Mutating an antibody against phosphinothricin N-acetyltransferase

Target, a phosphinothricin N-acetyltransferase from the Terrabacteria group (possibly a single domain): MLGYVHAEVYESLYSKAGFNILALAVLPQAQGQGIGKCLLQGLEDEAKRRGYKFIRLNSADHRLGAHAFYEKVGYTCDKVQKRFIRIF

Starting antibody Fv: VH: QVQLVQSGAEMKKPGSSVKVSCKASGGLSRHNQVDWVRQAPGQGLEWMGGIIPYIGFTKYAEKFQGRLTITADRATNTAYMELSSLRFEDTAIYYCARSSVIVVDDDYDDYWGQGTLVTVSS VL: DIVMTQSPLSLPVTPGEPASISCRSNQSVDLGGGGTLLNWYLQRPGQSPQVLIYFASNRYPGVPDRFSGSGSGTDFTLKISRVEAEDVGVYYCMQMVNIPLTFGPGTKVDIK

The two are predicted to dock like this:
Amino acid sequence: MLGYVHAEVYESLYSKAGFNILALAVLPQAQGQGIGKCLLQGLEDEAKRRGYKFIRLNSADHRLGAHAFYEKVGYTCDKVQKRFIRIF
Amino acid sequence: QVQLVQSGAEMKKPGSSVKVSCKASGGLSRHNQVDWVRQAPGQGLEWMGGIIPYIGFTKYAEKFQGRLTITADRATNTAYMELSSLRFEDTAIYYCARSSVIVVDDDYDDYWGQGTLVTVSS
Amino acid sequence: DIVMTQSPLSLPVTPGEPASISCRSNQSVDLGGGGTLLNWYLQRPGQSPQVLIYFASNRYPGVPDRFSGSGSGTDFTLKISRVEAEDVGVYYCMQMVNIPLTFGPGTKVDIK
Repeated sequence: MLGYVHAEVYESLYSKAGFNILALAVLPQAQGQGIGKCLLQGLEDEAKRRGYKFIRLNSADHRLGAHAFYEKVGYTCDKVQKRFIRIF
Repeated sequence: QVQLVQSGAEMKKPGSSVKVSCKASGGLSRHNQVDWVRQAPGQGLEWMGGIIPYIGFTKYAEKFQGRLTITADRATNTAYMELSSLRFEDTAIYYCARSSVIVVDDDYDDYWGQGTLVTVSS
Repeated sequence: DIVMTQSPLSLPVTPGEPASISCRSNQSVDLGGGGTLLNWYLQRPGQSPQVLIYFASNRYPGVPDRFSGSGSGTDFTLKISRVEAEDVGVYYCMQMVNIPLTFGPGTKVDIK
């Protein structure tokens, strides 16, 4: 894939559904050409077609390049959270 | 209900060019990538290149760089490949494939055209 | 280039028996964002390839549940729990994490 975004429908107890981004990637040879922004715009158009009001994601604390990208395209970092896991 | 319909078989001479069309009945959108894959007689599948039609962004396998051009016309929902300077070893079935680059949950799409036989002979 | 290999290259089967096809890549096909971009295709005689499994383990709609995919990183397996006559053809794995997109050499499944 030259670029790829994968989202899931994200439902909250207190709001209408939106999207949660699971993955966003653009090939290194394709970076800097606005493909990531275009993929996100396509996902936003789909959210609008469904009547959804938000797109959200988590990004690992150390991924500063990803944080800068999302902020540049209009996302807001509103929380920092710890992840806890139990494996069986 | 998505169908990819390709143009008909072609007989070509060495040194000439071929242009193959691929019309998507379900449309081309920013959700899609179209790839061209060929299969020489009795052989496996070889990726040639791909396009994201909404952006017009293309990439080619290095061995086809310089003689392969991939385009798309969103008004007609048609992708094209043009391969120039044809050689005998370019004899193959050429497939277009459309897949999702924007996936929500499990709505991934992956469809192939029927293939276009291109025969290069003297 | 990411090199894909498959084992076996030829797989004669008896209907009703299980079959297993291995696919290996020389580089990880996992994305740093959590996806595994490996697909399995079947090409029946005289037909175009068709997707069976996408993203390593997801069965494509309409594909029978006797087909399953597993694996991550560099090692992947396609399993057919009970082979049927319609399963004859060539099975390819394909990676989509880097260009050129590359296919395995194919595994030809035939009825004995």

The site spans the target's N-terminal M1 and L2, the strand from G3 to V9, a loop around Q29, and a helical face including I35, C38, L39 and L43. The heavy-chain CDR-H3 pairs with that strand through backbone hydrogen bonds. Numbering runs sequentially along each chain.

All structures and binding changes here come from prediction, not from laboratory measurement. Each candidate is compared with the incumbent, the best design so far.

1. What follows from F to G at heavy-chain position 57, where the CDR-H2 ring lies against target L2, A30, Q33 and I35? The candidate is predicted to bind more weakly and is dropped. Glycine only grazes L2 and Q33, probably leaving this largely hydrophobic patch underfilled.

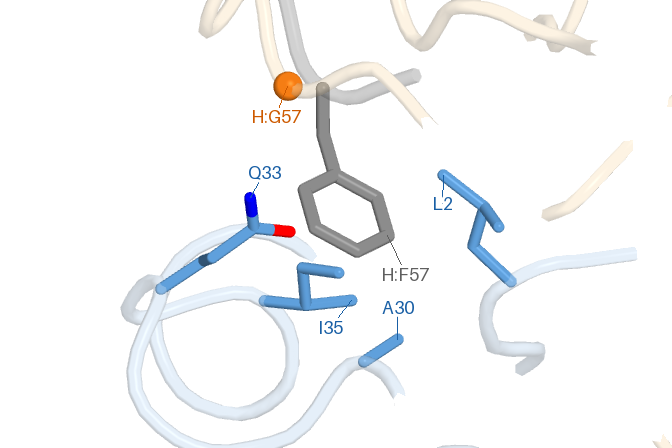
F to G at heavy-chain position 57 beside target L2, A30, Q33 and I35, with the old side chain gray, the new orange and the target blue. The close-ups each come from a single predicted structure, whose polar contacts are dashed; the text counts only contacts that most of the models share.

2. Heavy-chain H31 touches target E46, and heavy-chain V104 touches F19. How do H to I at position 31 and V to I at position 104 fare together? They bring a predicted gain and form the new incumbent. I31 meets target C38, while I104 keeps F19 and reaches L43, E46 and R50. Added nonpolar contact may explain this, though neither mutation is tested alone.

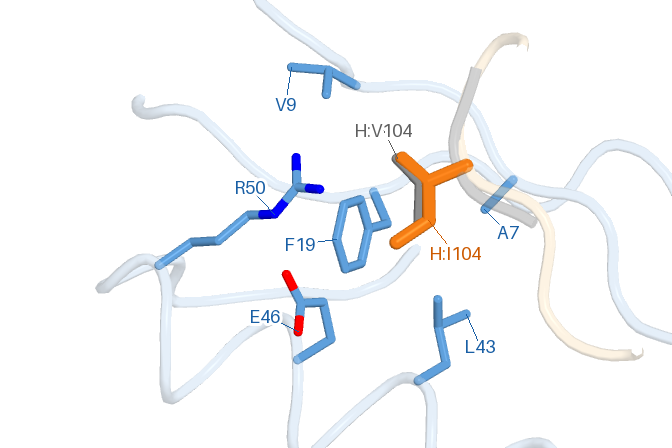
V to I at heavy-chain position 104, with target F19, L43, E46 and R50.

3. What about S to F at heavy-chain position 100 with V to L at position 103? S100 grazes target M1, while V103 touches H6 and hydrogen-bonds to the V5 and A7 backbone. The predicted loss is large, and the incumbent stays. No reliable complex emerges, so the cause cannot be traced to either mutation.

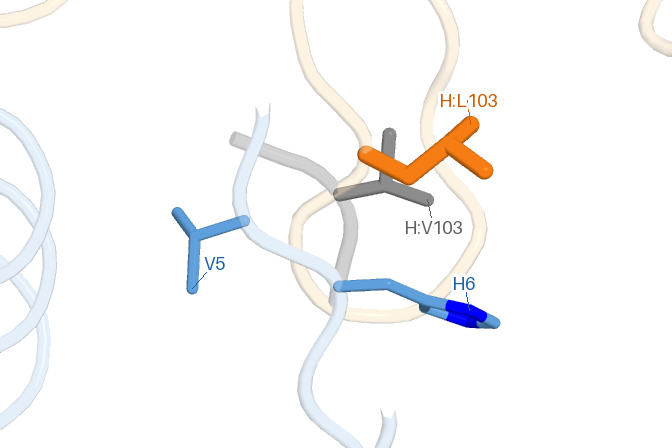
V to L at heavy-chain position 103, with target V5 and H6.

4. Heavy-chain V101 contacts target Y4 and L39 and pairs with the V5 backbone. What does V to Y at position 101 do? It is predicted to diminish binding and is not kept. Tyrosine retains V5 and L39, but heavy-chain Q33 and Y54 lose side-chain packing against target L2 and C38, suggesting that the ring nudges the interface apart.

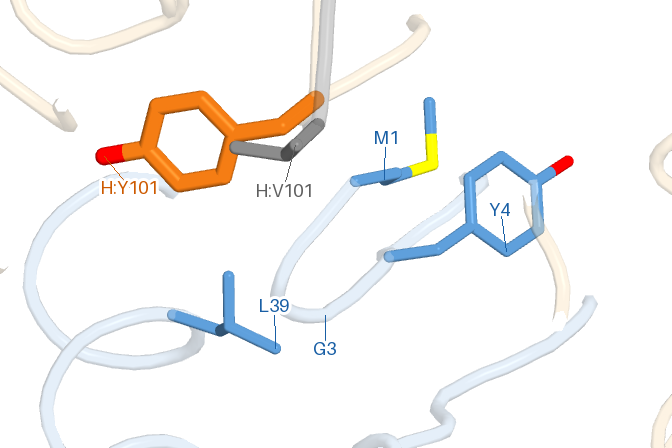
V to Y at heavy-chain position 101, with target M1, G3, Y4 and L39.

5. How does V to Y at heavy-chain position 103, the strand-pairing residue beside target H6, compare? It comes out behind in the prediction, leaving the incumbent in place. The backbone bonds survive and the ring adds target Y4, but heavy-chain I104 loses E46. Tyrosine may suit this stretch less well than a compact, branched side chain.

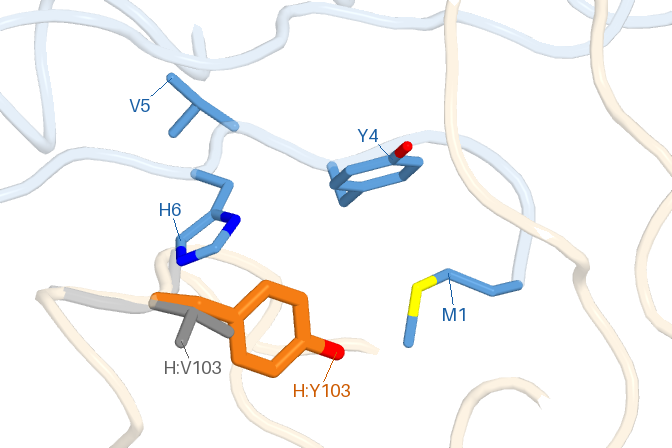
V to Y at heavy-chain position 103, with target M1, Y4, V5 and H6.

6. What if the heavy chain takes F to Y at position 57, I to L at position 104 and D to Y at position 105? F57 covers the target's L2 and I35 patch, I104 lies between F19 and the helix, and D105 runs along H6 to V9. This candidate is predicted to bind far more weakly and is discarded. Its placement is too uncertain to reveal why.

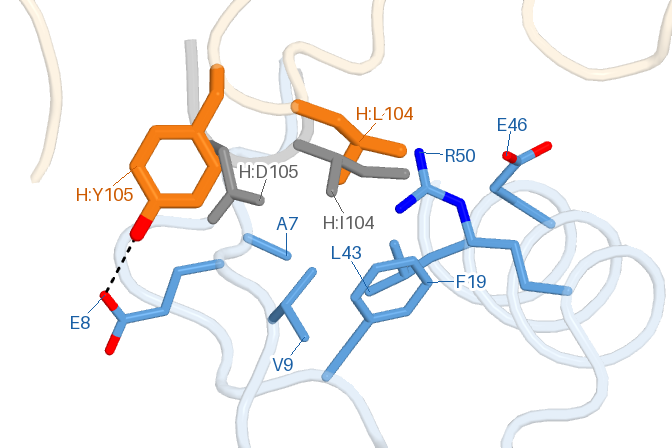
I to L at heavy-chain position 104 and D to Y at 105, with target A7, E8, V9, F19, L43, E46 and R50.

7. What happens with V to L at heavy-chain position 101, where valine touches target Y4 and L39? The mutation is predicted to boost binding and joins the incumbent. Leucine keeps L39 and the V5 backbone bond while exchanging Y4 for M1. It plausibly bridges the two hydrophobic side chains without tyrosine's rigid bulk.

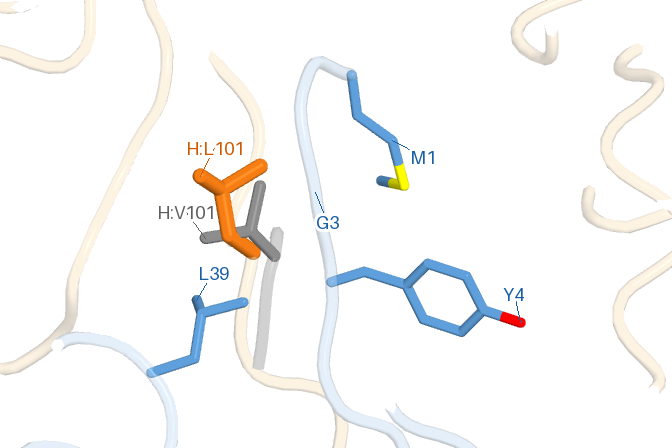
V to L at heavy-chain position 101, with target M1, G3, Y4 and L39.

8. Heavy-chain L101 now spans target M1 and L39, and light-chain L31 touches A25. What comes of L to W at heavy-chain position 101 plus L to I at light-chain position 31? The pair is predicted to be strongly deleterious and is rejected, yielding no dependable structure. Crowding by tryptophan would fit the tyrosine result, but the light-chain mutation could also contribute.

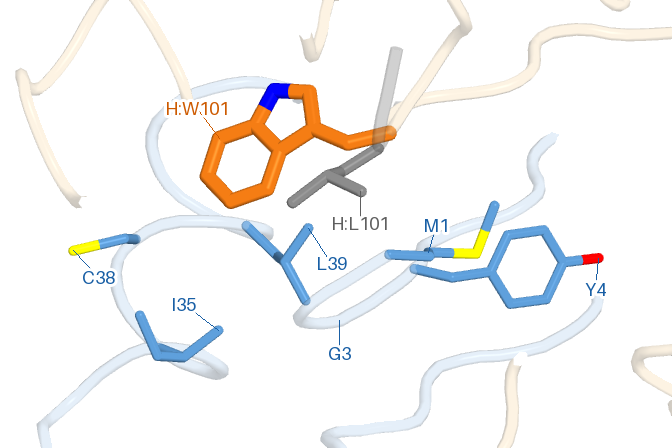
L to W at heavy-chain position 101, with target M1, Y4, I35, C38 and L39.

9. How do Q to H at heavy-chain position 33, Y to F at heavy-chain position 54 and G to S at light-chain position 35 perform? Q33 contacts target M1 and L2 and hydrogen-bonds to the L2 backbone, Y54 touches C38, and G35 skims Y4. The result is a large predicted loss, so none is retained. Disrupting the glutamine's hydrogen bond is one possibility, but no trustworthy arrangement is available to check.

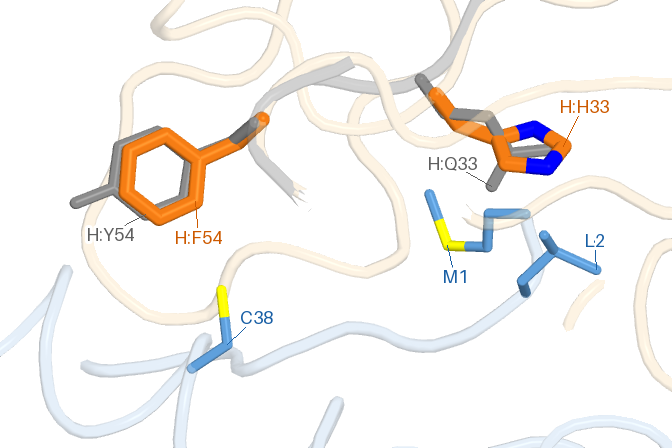
Q to H at heavy-chain position 33 and Y to F at 54, overlaid on the incumbent's pose, with target M1, L2 and C38.

10. What is the effect of V to I at heavy-chain position 103, which touches target H6 and pairs with V5 and A7? This candidate is predicted to bind more tightly and becomes the incumbent. The contacts are unchanged and do not explain the gain. Isoleucine may simply fill more space while keeping valine's strand-favoring beta branch.

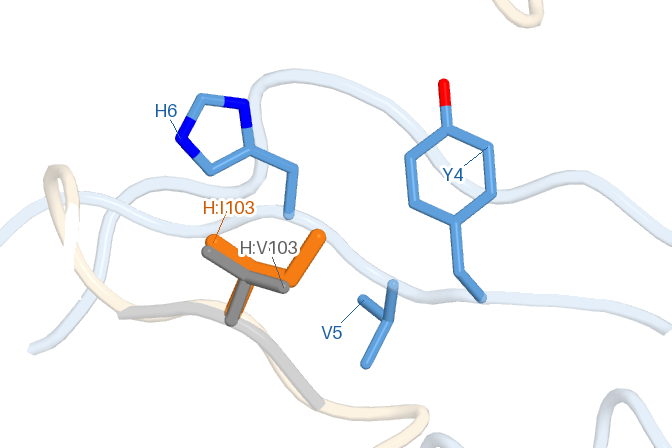
V to I at heavy-chain position 103, with target Y4, V5 and H6.

11. Light-chain L37 rests against target Y4. What does L to G at position 37 change? It is predicted to be neutral and is not adopted. Glycine makes no lasting contact, but light-chain L31 and the G32 backbone engage Y4, perhaps compensating.

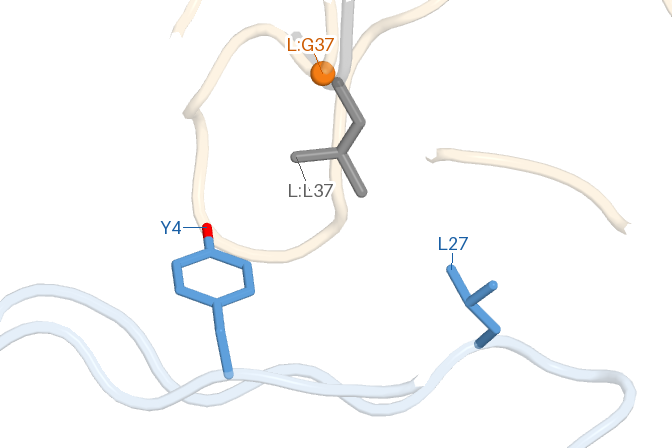
L to G at light-chain position 37, with target Y4 and L27.

12. What about I to V at heavy-chain positions 102 and 103, with G to I at light-chain position 33? I102 touches target V5, G42 and L43, I103 lies beside H6, and G33 brushes A23 and R63. The candidate comes out behind in the prediction and is set aside. V102 trades G42 for L39, V103 adds Y4, and light-chain I33 only grazes L22. Undoing the previous gain at position 103 probably contributes.

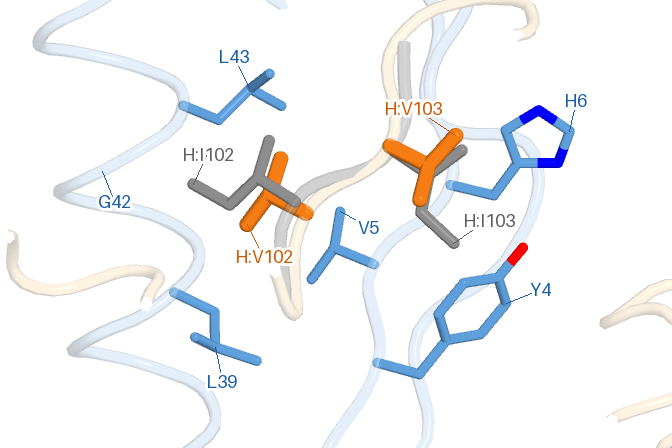
I to V at heavy-chain positions 102 and 103, with target Y4, V5, H6, L39, G42 and L43.

13. Heavy-chain D105 touches target E8 and hydrogen-bonds with H6, A7 and V9. How does D to H at position 105 fare? Predicted binding is about the same, so aspartate stays. Histidine preserves those bonds and lies closer against V9, while heavy-chain I104 loses L43 and R50. These changes may offset each other.

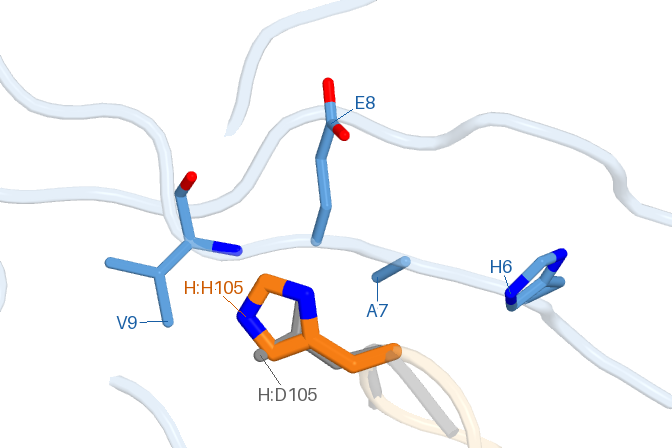
D to H at heavy-chain position 105, with target H6, A7, E8 and V9.

14. What does K to S at heavy-chain position 59 do, given that lysine touches target L2 and hydrogen-bonds to the Q29 backbone? It is predicted to be neutral, and the incumbent stands. Serine keeps L2 but loses the bond, which apparently contributes little.

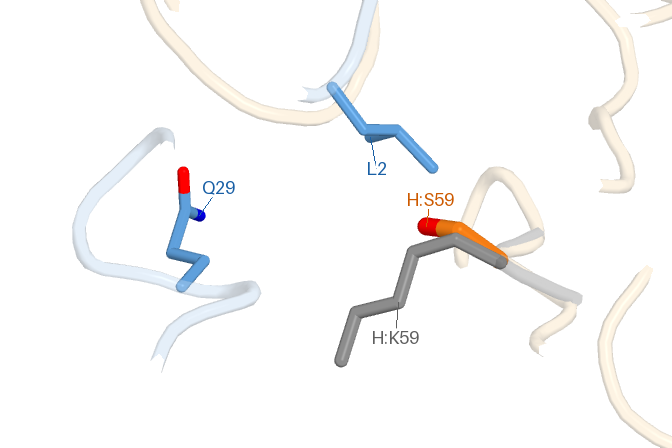
K to S at heavy-chain position 59, with target L2 and Q29.

15. What results from N to Y at heavy-chain position 32, D to H at heavy-chain position 105 and L to F at light-chain position 101? N32 has no regular target contact, D105 follows the target strand, and light-chain L101 skims M1 and L27. The combination is predicted to be beneficial and becomes the incumbent. F101 sits firmly against M1 and L27, H105 behaves as before, and Y32 remains off the target. Since H105 alone is neutral, the phenylalanine is a plausible contributor, though its effect is not isolated.

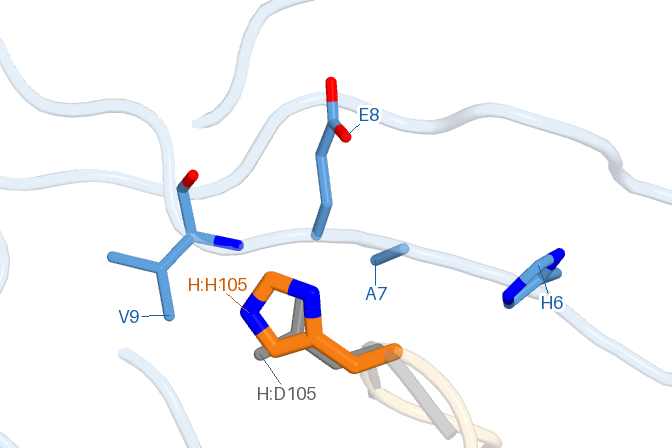
D to H at heavy-chain position 105, with target H6, A7, E8 and V9.

Candidate 15 is the best overall, predicted to bind far more tightly than the start, with a confidently modelled interface. It carries heavy-chain I31, Y32, L101, I103, I104 and H105, plus light-chain F101.

Final sequence: VH: QVQLVQSGAEMKKPGSSVKVSCKASGGLSRIYQVDWVRQAPGQGLEWMGGIIPYIGFTKYAEKFQGRLTITADRATNTAYMELSSLRFEDTAIYYCARSSLIIIHDDYDDYWGQGTLVTVSS VL: DIVMTQSPLSLPVTPGEPASISCRSNQSVDLGGGGTLLNWYLQRPGQSPQVLIYFASNRYPGVPDRFSGSGSGTDFTLKISRVEAEDVGVYYCMQMVNIPFTFGPGTKVDIK

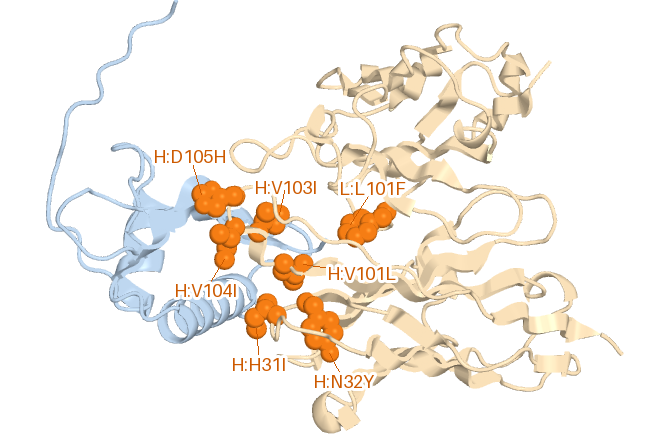
The final complex, with the target pale blue, the antibody pale orange and side chains that differ from the start as orange spheres.

For this target, the predictions favor a CDR-H3 that pairs with the backbone at V5 and A7 and carries medium-sized aliphatic side chains. Heavy-chain position 101 does best with leucine, between target M1 and L39, and position 103 with isoleucine, beside H6. Isoleucines at 102 and 104 cover target L43 and F19, although their individual value is untested.

Around this core, the favored design keeps heavy-chain F57 over target L2 and I35 and heavy-chain Q33 bonded to the L2 backbone. Heavy-chain I31 at target C38 and light-chain F101 at M1 and L27 have support only in combinations. Heavy-chain positions 59 and 105 and light-chain position 37 each tolerate the replacement tried alone. The predictions argue against aromatic rings at heavy-chain positions 101 and 103, and against removing the side chain at 57.